# Editing a minibinder against a T-box domain

The target was a T-box domain-containing protein from Bilateria, a member of a family of DNA-binding transcription factors. Its site for the binder combined a helical patch, strand residues and neighboring loops.

Target sequence: MGRNPLLPGELFPHPDHFRTMRGLEPPDNDVQDDPKVDLEEKDLWEQFHKFGTEMVITKSGRRMFPPFKVKVSGLDKKAKYILLMDIVAVDDCRYKFHNSKWMVAGKADPEMPKRMYIHPDSPSTGEQWMQKIVSFHKLKLTNNISDKHGFTILNSMHKYQPRFHLVRANDILKLPYSAFRTYVFKEMEFIAVTAYQNEKITQLKINHNPFAKGFRDTGGGKREKK

Starting minibinder, 87 residues: QVRALSRRELRRFVGSILRQATRALERGLAGEREEAKRELRRLLSRAEDQWAAESRKDGNVSEEDRRYKARVAKRLAVVIELFLMEL

Predicted starting complex, target first:
């Protein structure tokens, strides 16, 4: 039995019509793996988390800082995998920053369209994925609902959770119905903002972001503990 | 006008889009790259439109069913993007 009951949506029948794809036939389905995913720079994320992490969103798109980086192990070296991420709302609330605290201000705005970000090295073998840190640093966050670039579209003053996904690419035609293995790091939770609200977050971004360090010329400044 | 589909209708839609995408990819790898990319982008747009339709709230469908169908349509778009990345 090669089935994995981890996802409820996999209880529905798989379409047989997909089996006719000859040019993209996957390798052997008997892959055995036990993926483990570890968040890189966890201590830095925890520093941000203590103050209430904020991520700036712009019309033209803004990269996350810290970036989402993971180390992956436990893959089958010869199997191919697709690695992805998305960012989902954590609740049905809109927030405000008042008296140095994030507080619920009301009901969430209508959800923006969800988008998956496919890591550009996908698909790759398990060996290739395990050779280096997997980084999603090129993902951009926007408040522009009309975005045509494929950026992640978020509501300002709403709370979000990044999620990491991996899926075996042994049958790409079955991917719509396949089990995605999803990993969540609570310390990466953030509120999307158009301008920083908490000065402590502003200071952390300046002190640790290489782009901001270039602006301040403080490359030898404060160091986070390893 | 794109409407939300039943699960059976969605399976047929996914199958049809994947067959068309597979043919486009095969032609692109055989040398017709720009025509194949144009066709794949058209198919991607159709998948994205279907995802939007499946995502709209509808009192006639359970929240679980709506989420499932939206997820399938979005993942179909992922497949088409992967095909484009091969060209």
């Amino acid at each position: 039995m090669g089935r994995n009951p981890l996802l409820p949506g996999e209880l529905f029948p798989h379409p047989d019509h997909f089996r006719t794809m000859r040019g993209l036939e996957p390798p052997d389905n008997d892959v055995q793996d036990d993926p483990k995913v570890d968040l890189e720079e966890k201590d830095l994320w925890e520093q941000f988390h203590k103050f209430g992490t904020e991520m700036v969103i712009t019309k033209s798109g803004r990269r996350m800082f810290p970036p989402f980086k993971v180390k992956v192990s436990g893959l089958d070296k010869k199997a191919k995998y697709i690695l992805l991420m998305d960012i989902v709302a954590v609740d049905d609330c809109r927030y405000k920053f008042h008296n140095s605290k994030w507080m619920v201000a009301g009901k969430a705005d209508p959800e923006m369209p969800k988008r998956m970000y496919i890591h550009p090295d996908s698909p790759s073998t398990g060996e290739q994925w395990m050779q280096k840190i997997v980084s999603f640093h090129k993902l951009k966050l926007t408040n522009n609902i009309s975005d045509k670039h494929g950026f992640t579209i978020l509501n300002s003053m709403h709370k979000y959770q990044p999620r990491f996904h991996l899926v075996r690419a042994n049958d790409i035609l079955k991917l719509p119905y396949s089990a995605f293995r999803t990993y969540v790091f609570k310390e990466m939770e953030f509120i999307a903002v158009t301008a920083y609200q908490n000065e402590k977050i502003t200071q952390l971004k300046i002190n640790h972001n290489p782009f901001a360090k270039g602006f301040r010329d403080t490359g030898g400044g404060k160091r986070e503990k390893k | 006008q794109v409407r939300a589909l039943s699960r059976r209708e969605l399976r047929r839609f996914v199958g049809s889009i994947l067959r068309q995408a597979t043919r486009a990819l095969e032609r692109g790898l055989a040398g017709e790259r720009e025509e194949a990319k144009r066709e794949l982008r058209r198919l991607l747009s159709r998948a994205e439109d279907q995802w939007a339709a499946e995502s709209r709230k509808d009192g006639n469908v359970s929240e679980e069913d709506r989420r499932y169908k939206a997820r399938v349509a979005k993942r179909l778009a992922v497949v088409i993007e992967l095909f484009l990345m091969e060209l």

On the target, I172, L173, L175, P176 and Y177 formed the helical patch, and I82, L84 and D86 lay in strands. Loops supplied S178, F180 and much of the stretch from P113 to S122. The starting binder laid helix 3, from V72 to M85, across this site. Its helix 1 reached the helical patch through V14 and L18, while W51 in helix 2 met target K114.

All structures and binding effects described here came from computation, not experiment. Each variant was made from, and compared with, the best design so far, called the incumbent.

## F83D

F83D, in binder helix 3, made predicted affinity fall sharply. The phenylalanine had only grazed target I172 and L173, yet with aspartate the binder could not be placed reliably. A charge may have been costly beside those hydrophobic residues, or the ring may have supported the binder's own fold.

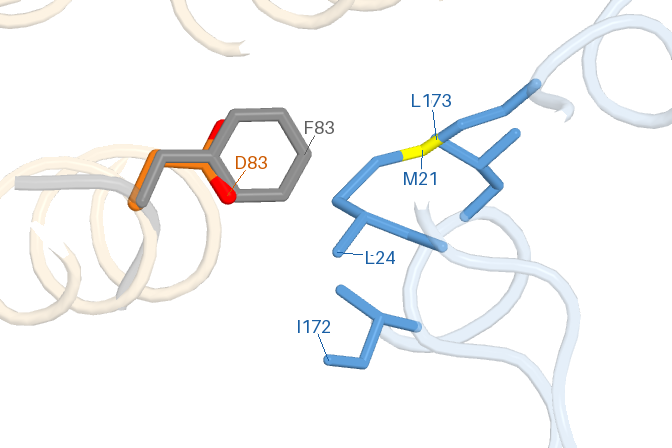
F83D laid onto the earlier pose, with the old side chain gray, the new one orange, and target M21, L24, I172 and L173 blue. These views use one predicted model apiece and draw its polar contacts as dashes; some don't hold up in repeat predictions, and the text doesn't count them.

## R11M

With R11M in helix 1, the modelled interaction got much weaker. Arginine had brushed target Y177, whereas methionine settled against target P13 in a shifted pose. Binder V14 and V72 both left target Y177, and binder L18 traded target L173 for P176. The new hydrophobic contacts apparently could not replace the original hold on the helical patch.

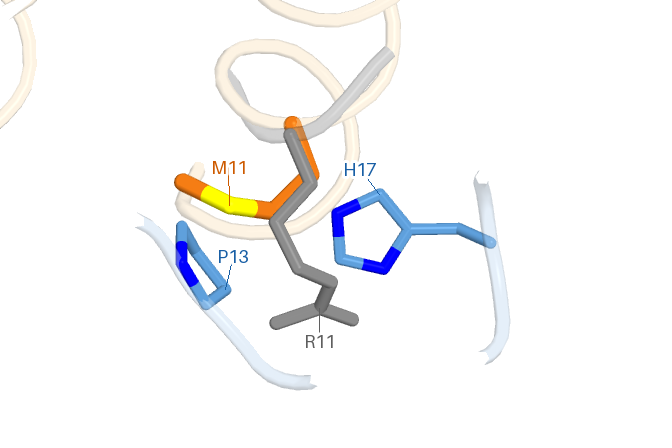
R11M with target P13 and H17, the old binder laid onto the new pose.

## R7L+R75I

The predicted effect of R7L+R75I, in helices 1 and 3, was negative. Binder R75 had rested against target P176 and F180 and hydrogen-bonded to the S178 backbone. Isoleucine, whose side chain cannot make that bond, met target P8, F12 and P176. Position 7, previously free, now skimmed target L11, as helix 1 lost contacts with target L173 and Y177. Neither edit could be blamed alone.

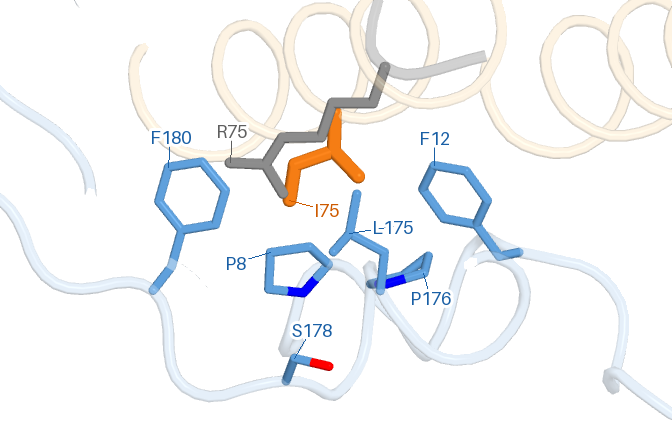
R75I with target P8, F12, L175, P176, S178 and F180.

## L76R

Predicted affinity fell steeply with L76R in helix 3. Leucine had lightly touched target P176, while the arginine ended up near target R22, another positive charge. The binder shifted, gaining contacts through L25 and E26 but losing those of V14, L18 and V72 with the helical patch. Both repulsion and the loss of leucine's fit may have contributed.

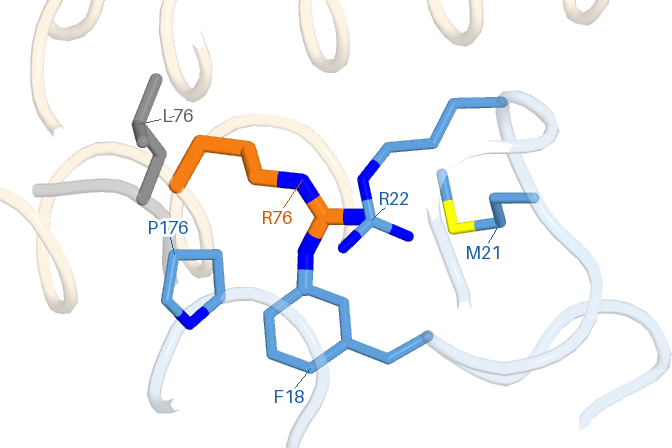
L76R with target F18, M21, R22 and P176.

## V78N

V78N, midway along the binding face of helix 3, had a strongly negative predicted effect. Valine had nestled among target L84, M116, I118 and L175, and the variant had no dependable binding mode. Although asparagine is similar in size, its amide needs hydrogen-bond partners, which this greasy pocket probably could not supply.

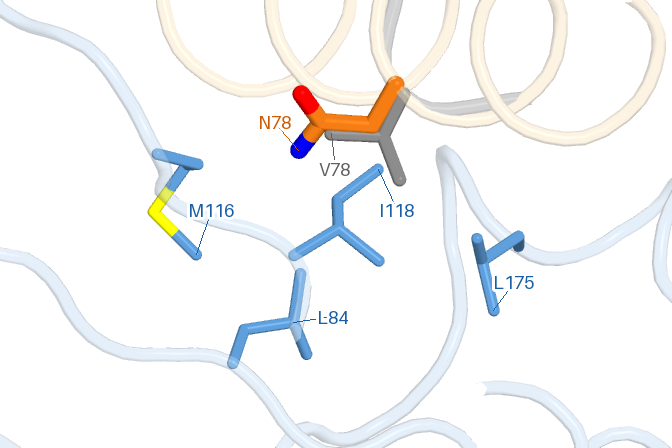
V78N laid onto the earlier pose, with target L84, M116, I118 and L175.

## W51D+R75W

The modelled interaction became far weaker with W51D+R75W, in helices 2 and 3. One edit removed the ring lying against target K114. The other put a rigid, bulky ring where arginine had reached target P176, F180 and the S178 backbone. No trustworthy arrangement emerged, and either edit could have been responsible.

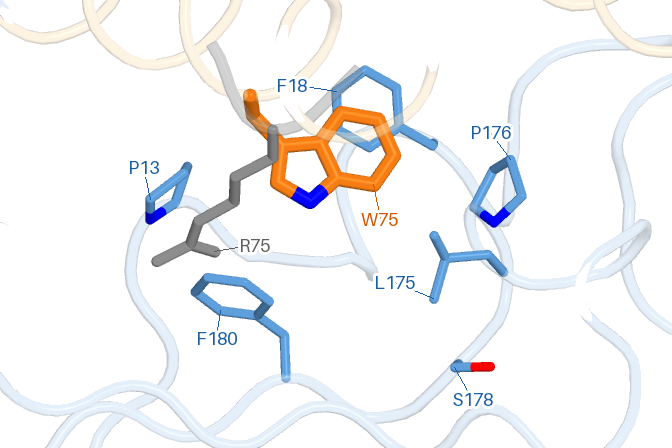
R75W with target P13, F18, L175, P176, S178 and F180.

## V72A

V72A in helix 3 brought a large fall in predicted affinity. Valine had leaned on target Y177, but alanine met target P8 and L11 in a rearranged complex. Binder V14, L18 and R75 lost their respective contacts with target Y177, L173 and P176. Valine's branched bulk probably helped seat the binder on the helical patch.

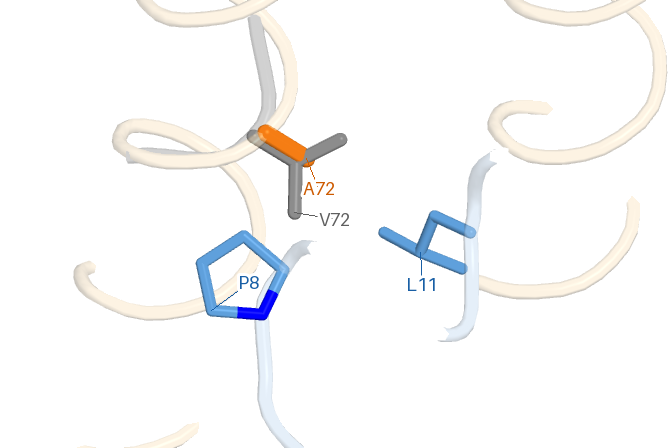
V72A with target P8 and L11, the old binder laid onto the new pose.

## T22F

For T22F in helix 1, the predicted effect was negative. Threonine had made glancing contact with target L173, and phenylalanine lay against target R22. Aromatic rings often pair well with arginine, so the contacts did not explain the decline.

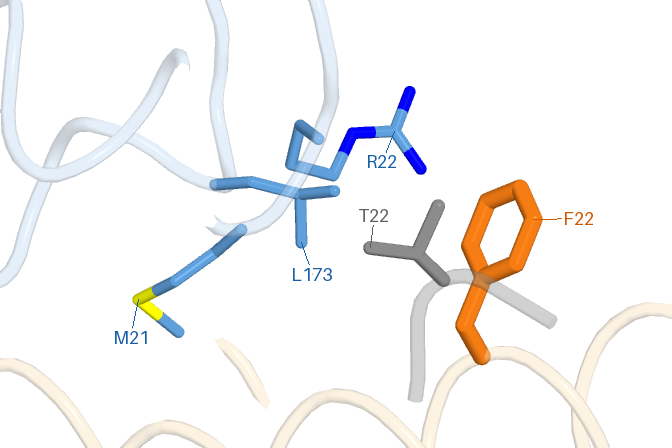
Binder T22F with target M21, R22 and L173.

## V14F+L18R

Combining V14F+L18R in helix 1 greatly weakened the modelled interaction. Binder V14 had sat against target Y177 and binder L18 against target L173, but the variant's placement was uncertain. Crowding by phenylalanine and a charge on a hydrophobic surface were both plausible causes, which this pair could not separate.

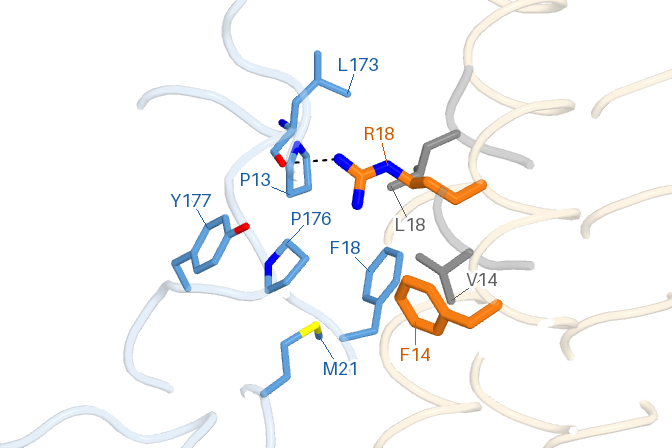
V14F+L18R with target P13, F18, M21, L173, P176 and Y177.

## E81Q

E81Q, in helix 3, made predicted affinity rise. Glutamine kept glutamate's contact with target I118 and, as the pose adjusted, added a hydrogen bond to the backbone of target M116. Unlike a charged glutamate, its amide can donate to a backbone carbonyl, and it is easier to bury beside a hydrophobic residue. Either property could explain the gain. This variant became the incumbent.

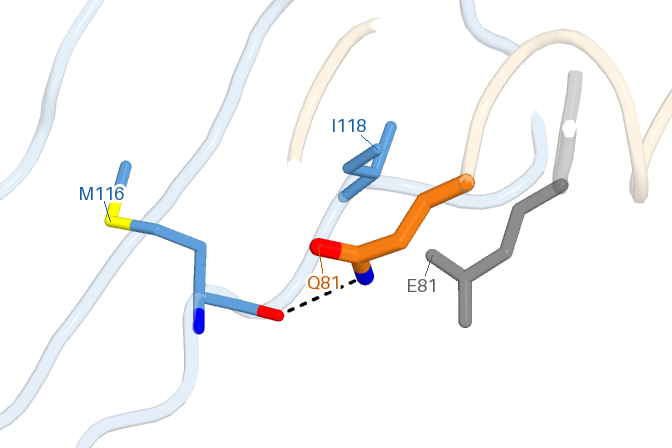
E81Q with target M116 and I118.

## L76W

Adding L76W to helix 3 had a strongly negative predicted effect. Leucine's contact with target P176 had been marginal, yet tryptophan left the binder without a convincing placement. Together with L76R, this suggested limited room for larger side chains, whether charged or aromatic.

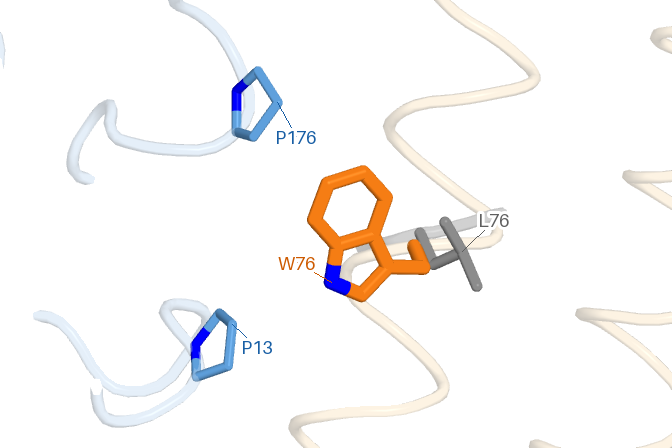
L76W with target P13 and P176.

## R11L

R11L in helix 1 left the modelled interaction far weaker. Leucine actually engaged target Y177 more fully than arginine had, but the pose moved and binder W51 lost a contact it had been making with target M116. Since methionine had also fared badly here, arginine's charge or reach may have helped orient the binder.

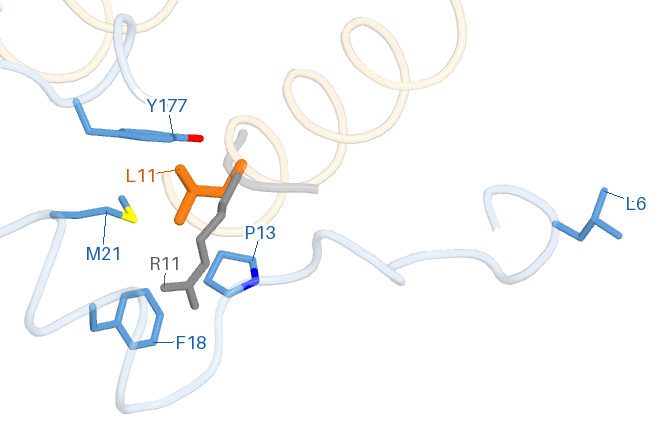
R11L with target L6, P13, F18, M21 and Y177.

## M85V

Predicted affinity dropped a long way with M85V, near the end of helix 3. Methionine had stretched to target I118 and P120, while valine made no lasting contact in the shifted complex. It was probably too short to span the gap, and its branching also makes it a poorer helix former.

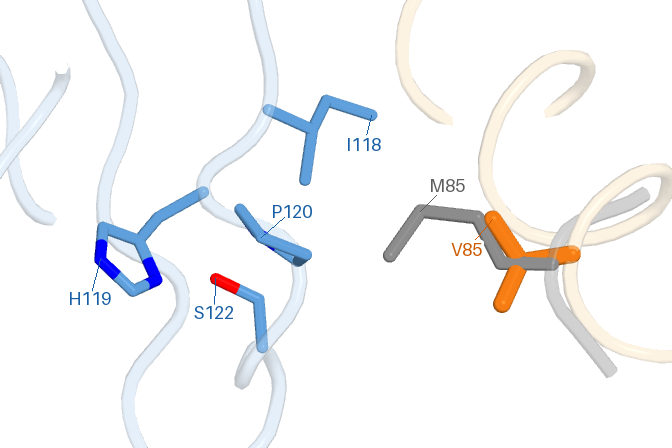
M85V with target I118, H119, P120 and S122.

## R75P

The predicted effect of R75P in helix 3 was large and negative. Proline still met target P176 and F180, but the hydrogen bond to the S178 backbone disappeared. Binder V72 also left target Y177, and binder V78 lost target I118 and L175. Proline lacks a backbone NH, so it may have distorted the helix and displaced these neighbors.

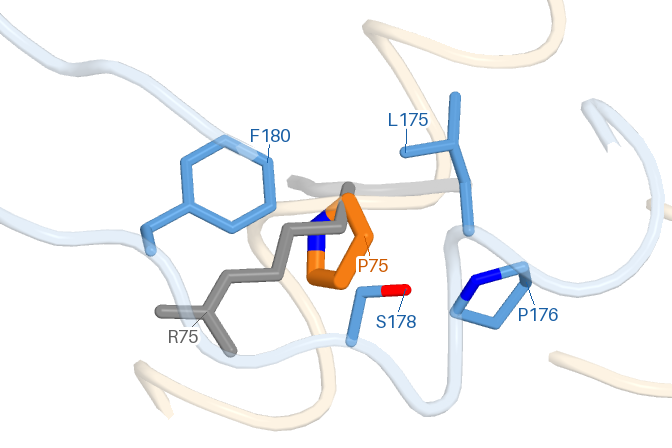
R75P with target L175, P176, S178 and F180.

## R71Q+K74Q

With R71Q+K74Q in helix 3, the modelled interaction got stronger. Binder K74 had lain against target M116, close to the like charge of target R163. In the adjusted pose, Q74 kept the M116 contact and hydrogen-bonded to target D86. Position 71 went from no stable contact to a faint one with target P176. Relief of repulsion was a plausible reason, though neither edit was tested alone. Both joined E81Q in the incumbent.

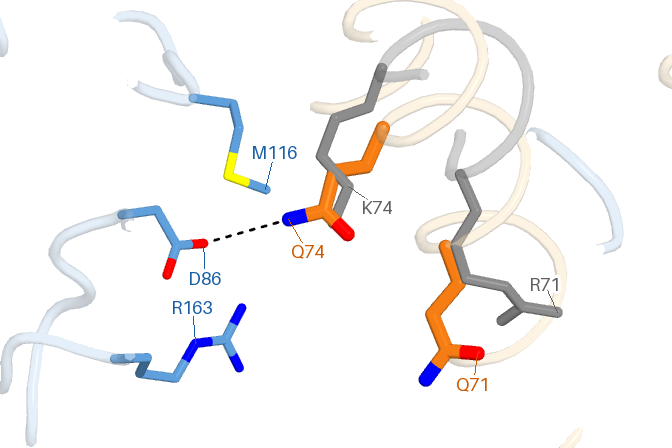
R71Q+K74Q with target D86, M116 and R163.

## E48D

E48D in helix 2 had a positive predicted effect. Glutamate had only skirted target K114 and R115, whereas aspartate formed a salt bridge with R115. The charge was unchanged, so the shorter side chain probably positioned it better.

The pose shifted too. Binder L44 and Q81 gained contact with target R115, binder W51 moved from target K114 and R115 to P113, and binder Q74 lost its hydrogen bond to target D86. The edit was carried forward.

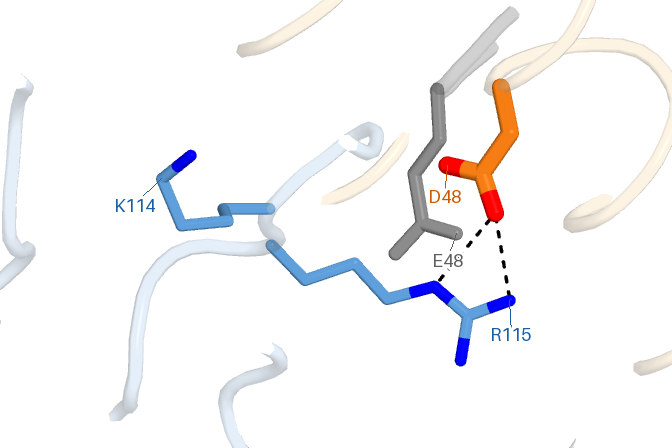
E48D with target K114 and R115.

## E86Q

After E86Q, at the tip of helix 3, predicted affinity was essentially unchanged. Neither glutamate nor glutamine held a persistent contact with the target, which probably explained why removing the charge mattered so little. The incumbent stayed.

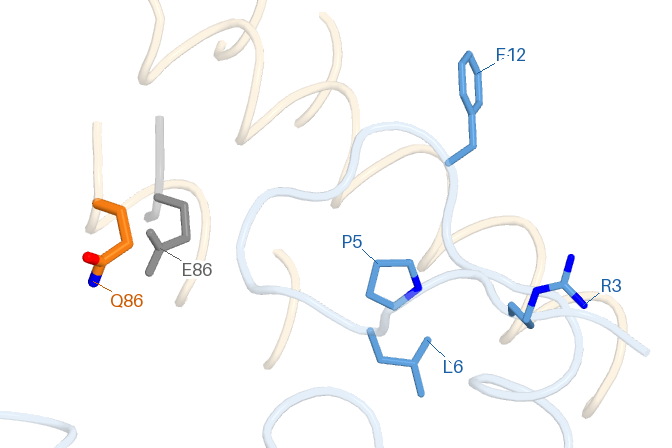
E86Q with target R3, P5, L6 and F12.

## E86D

The predicted effect of E86D was roughly neutral. The shorter acid, like the original, found no regular partner on the target, so its length seemed unimportant here. The incumbent kept E86.

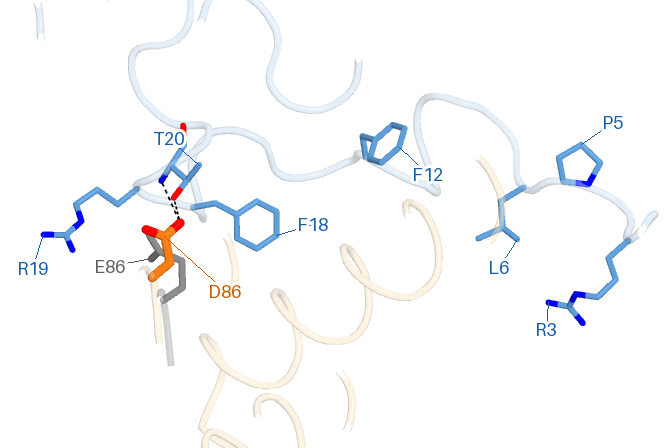
E86D with target R3, P5, L6, F12, F18, R19 and T20.

## The final design: E48D+R71Q+K74Q+E81Q

The best design overall carried E48D+R71Q+K74Q+E81Q. Its modelled interaction was far stronger than that of the starting binder, and its interface was predicted with confidence.

Final sequence: QVRALSRRELRRFVGSILRQATRALERGLAGEREEAKRELRRLLSRADDQWAAESRKDGNVSEEDRRYKAQVAQRLAVVIQLFLMEL

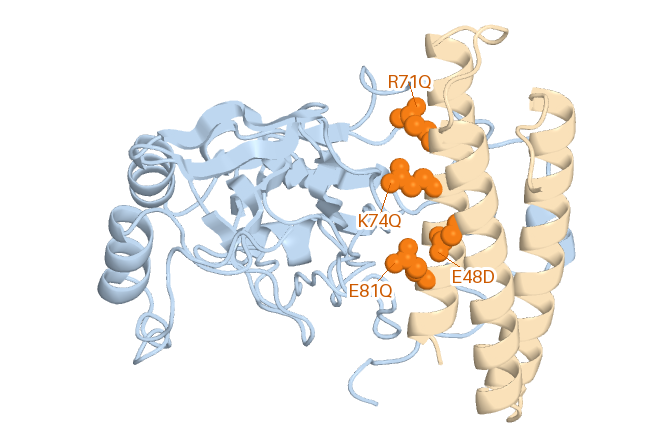
The whole final complex, with the target pale blue, the binder pale orange and side chains that differ from the start as orange spheres.

## What this target wants from a binder

The predictions favored a hydrophobic face on helix 3. Binder V78 filled the pocket of target L84, M116, I118 and L175, flanked by binder V79 and L82, which were never edited. A long methionine at position 85 reached target I118 and P120. At the helical patch, the preferred arrangement kept binder R11, V14 and V72 on target Y177 and binder L18 on target L173. Binder R75 combined contact with target P176 and F180 with a hydrogen bond to the S178 backbone.

Around that core, the predictions favored modest polar edits: glutamine at 81 for the backbone of target M116, aspartate at 48 for target R115, and glutamines at 71 and 74 together, which removed a positive charge near target R163. Binder position 86 tolerated both replacements tried.

The predictions argued against a polar residue at 78, an acid at 83, shorter side chains at 72 and 85, larger ones at 22 and 76, hydrophobic replacements at 11, and proline at 75. Poses that traded the target's helical patch for its N-terminal segment also fared poorly, so a new contact was best judged alongside what it displaced.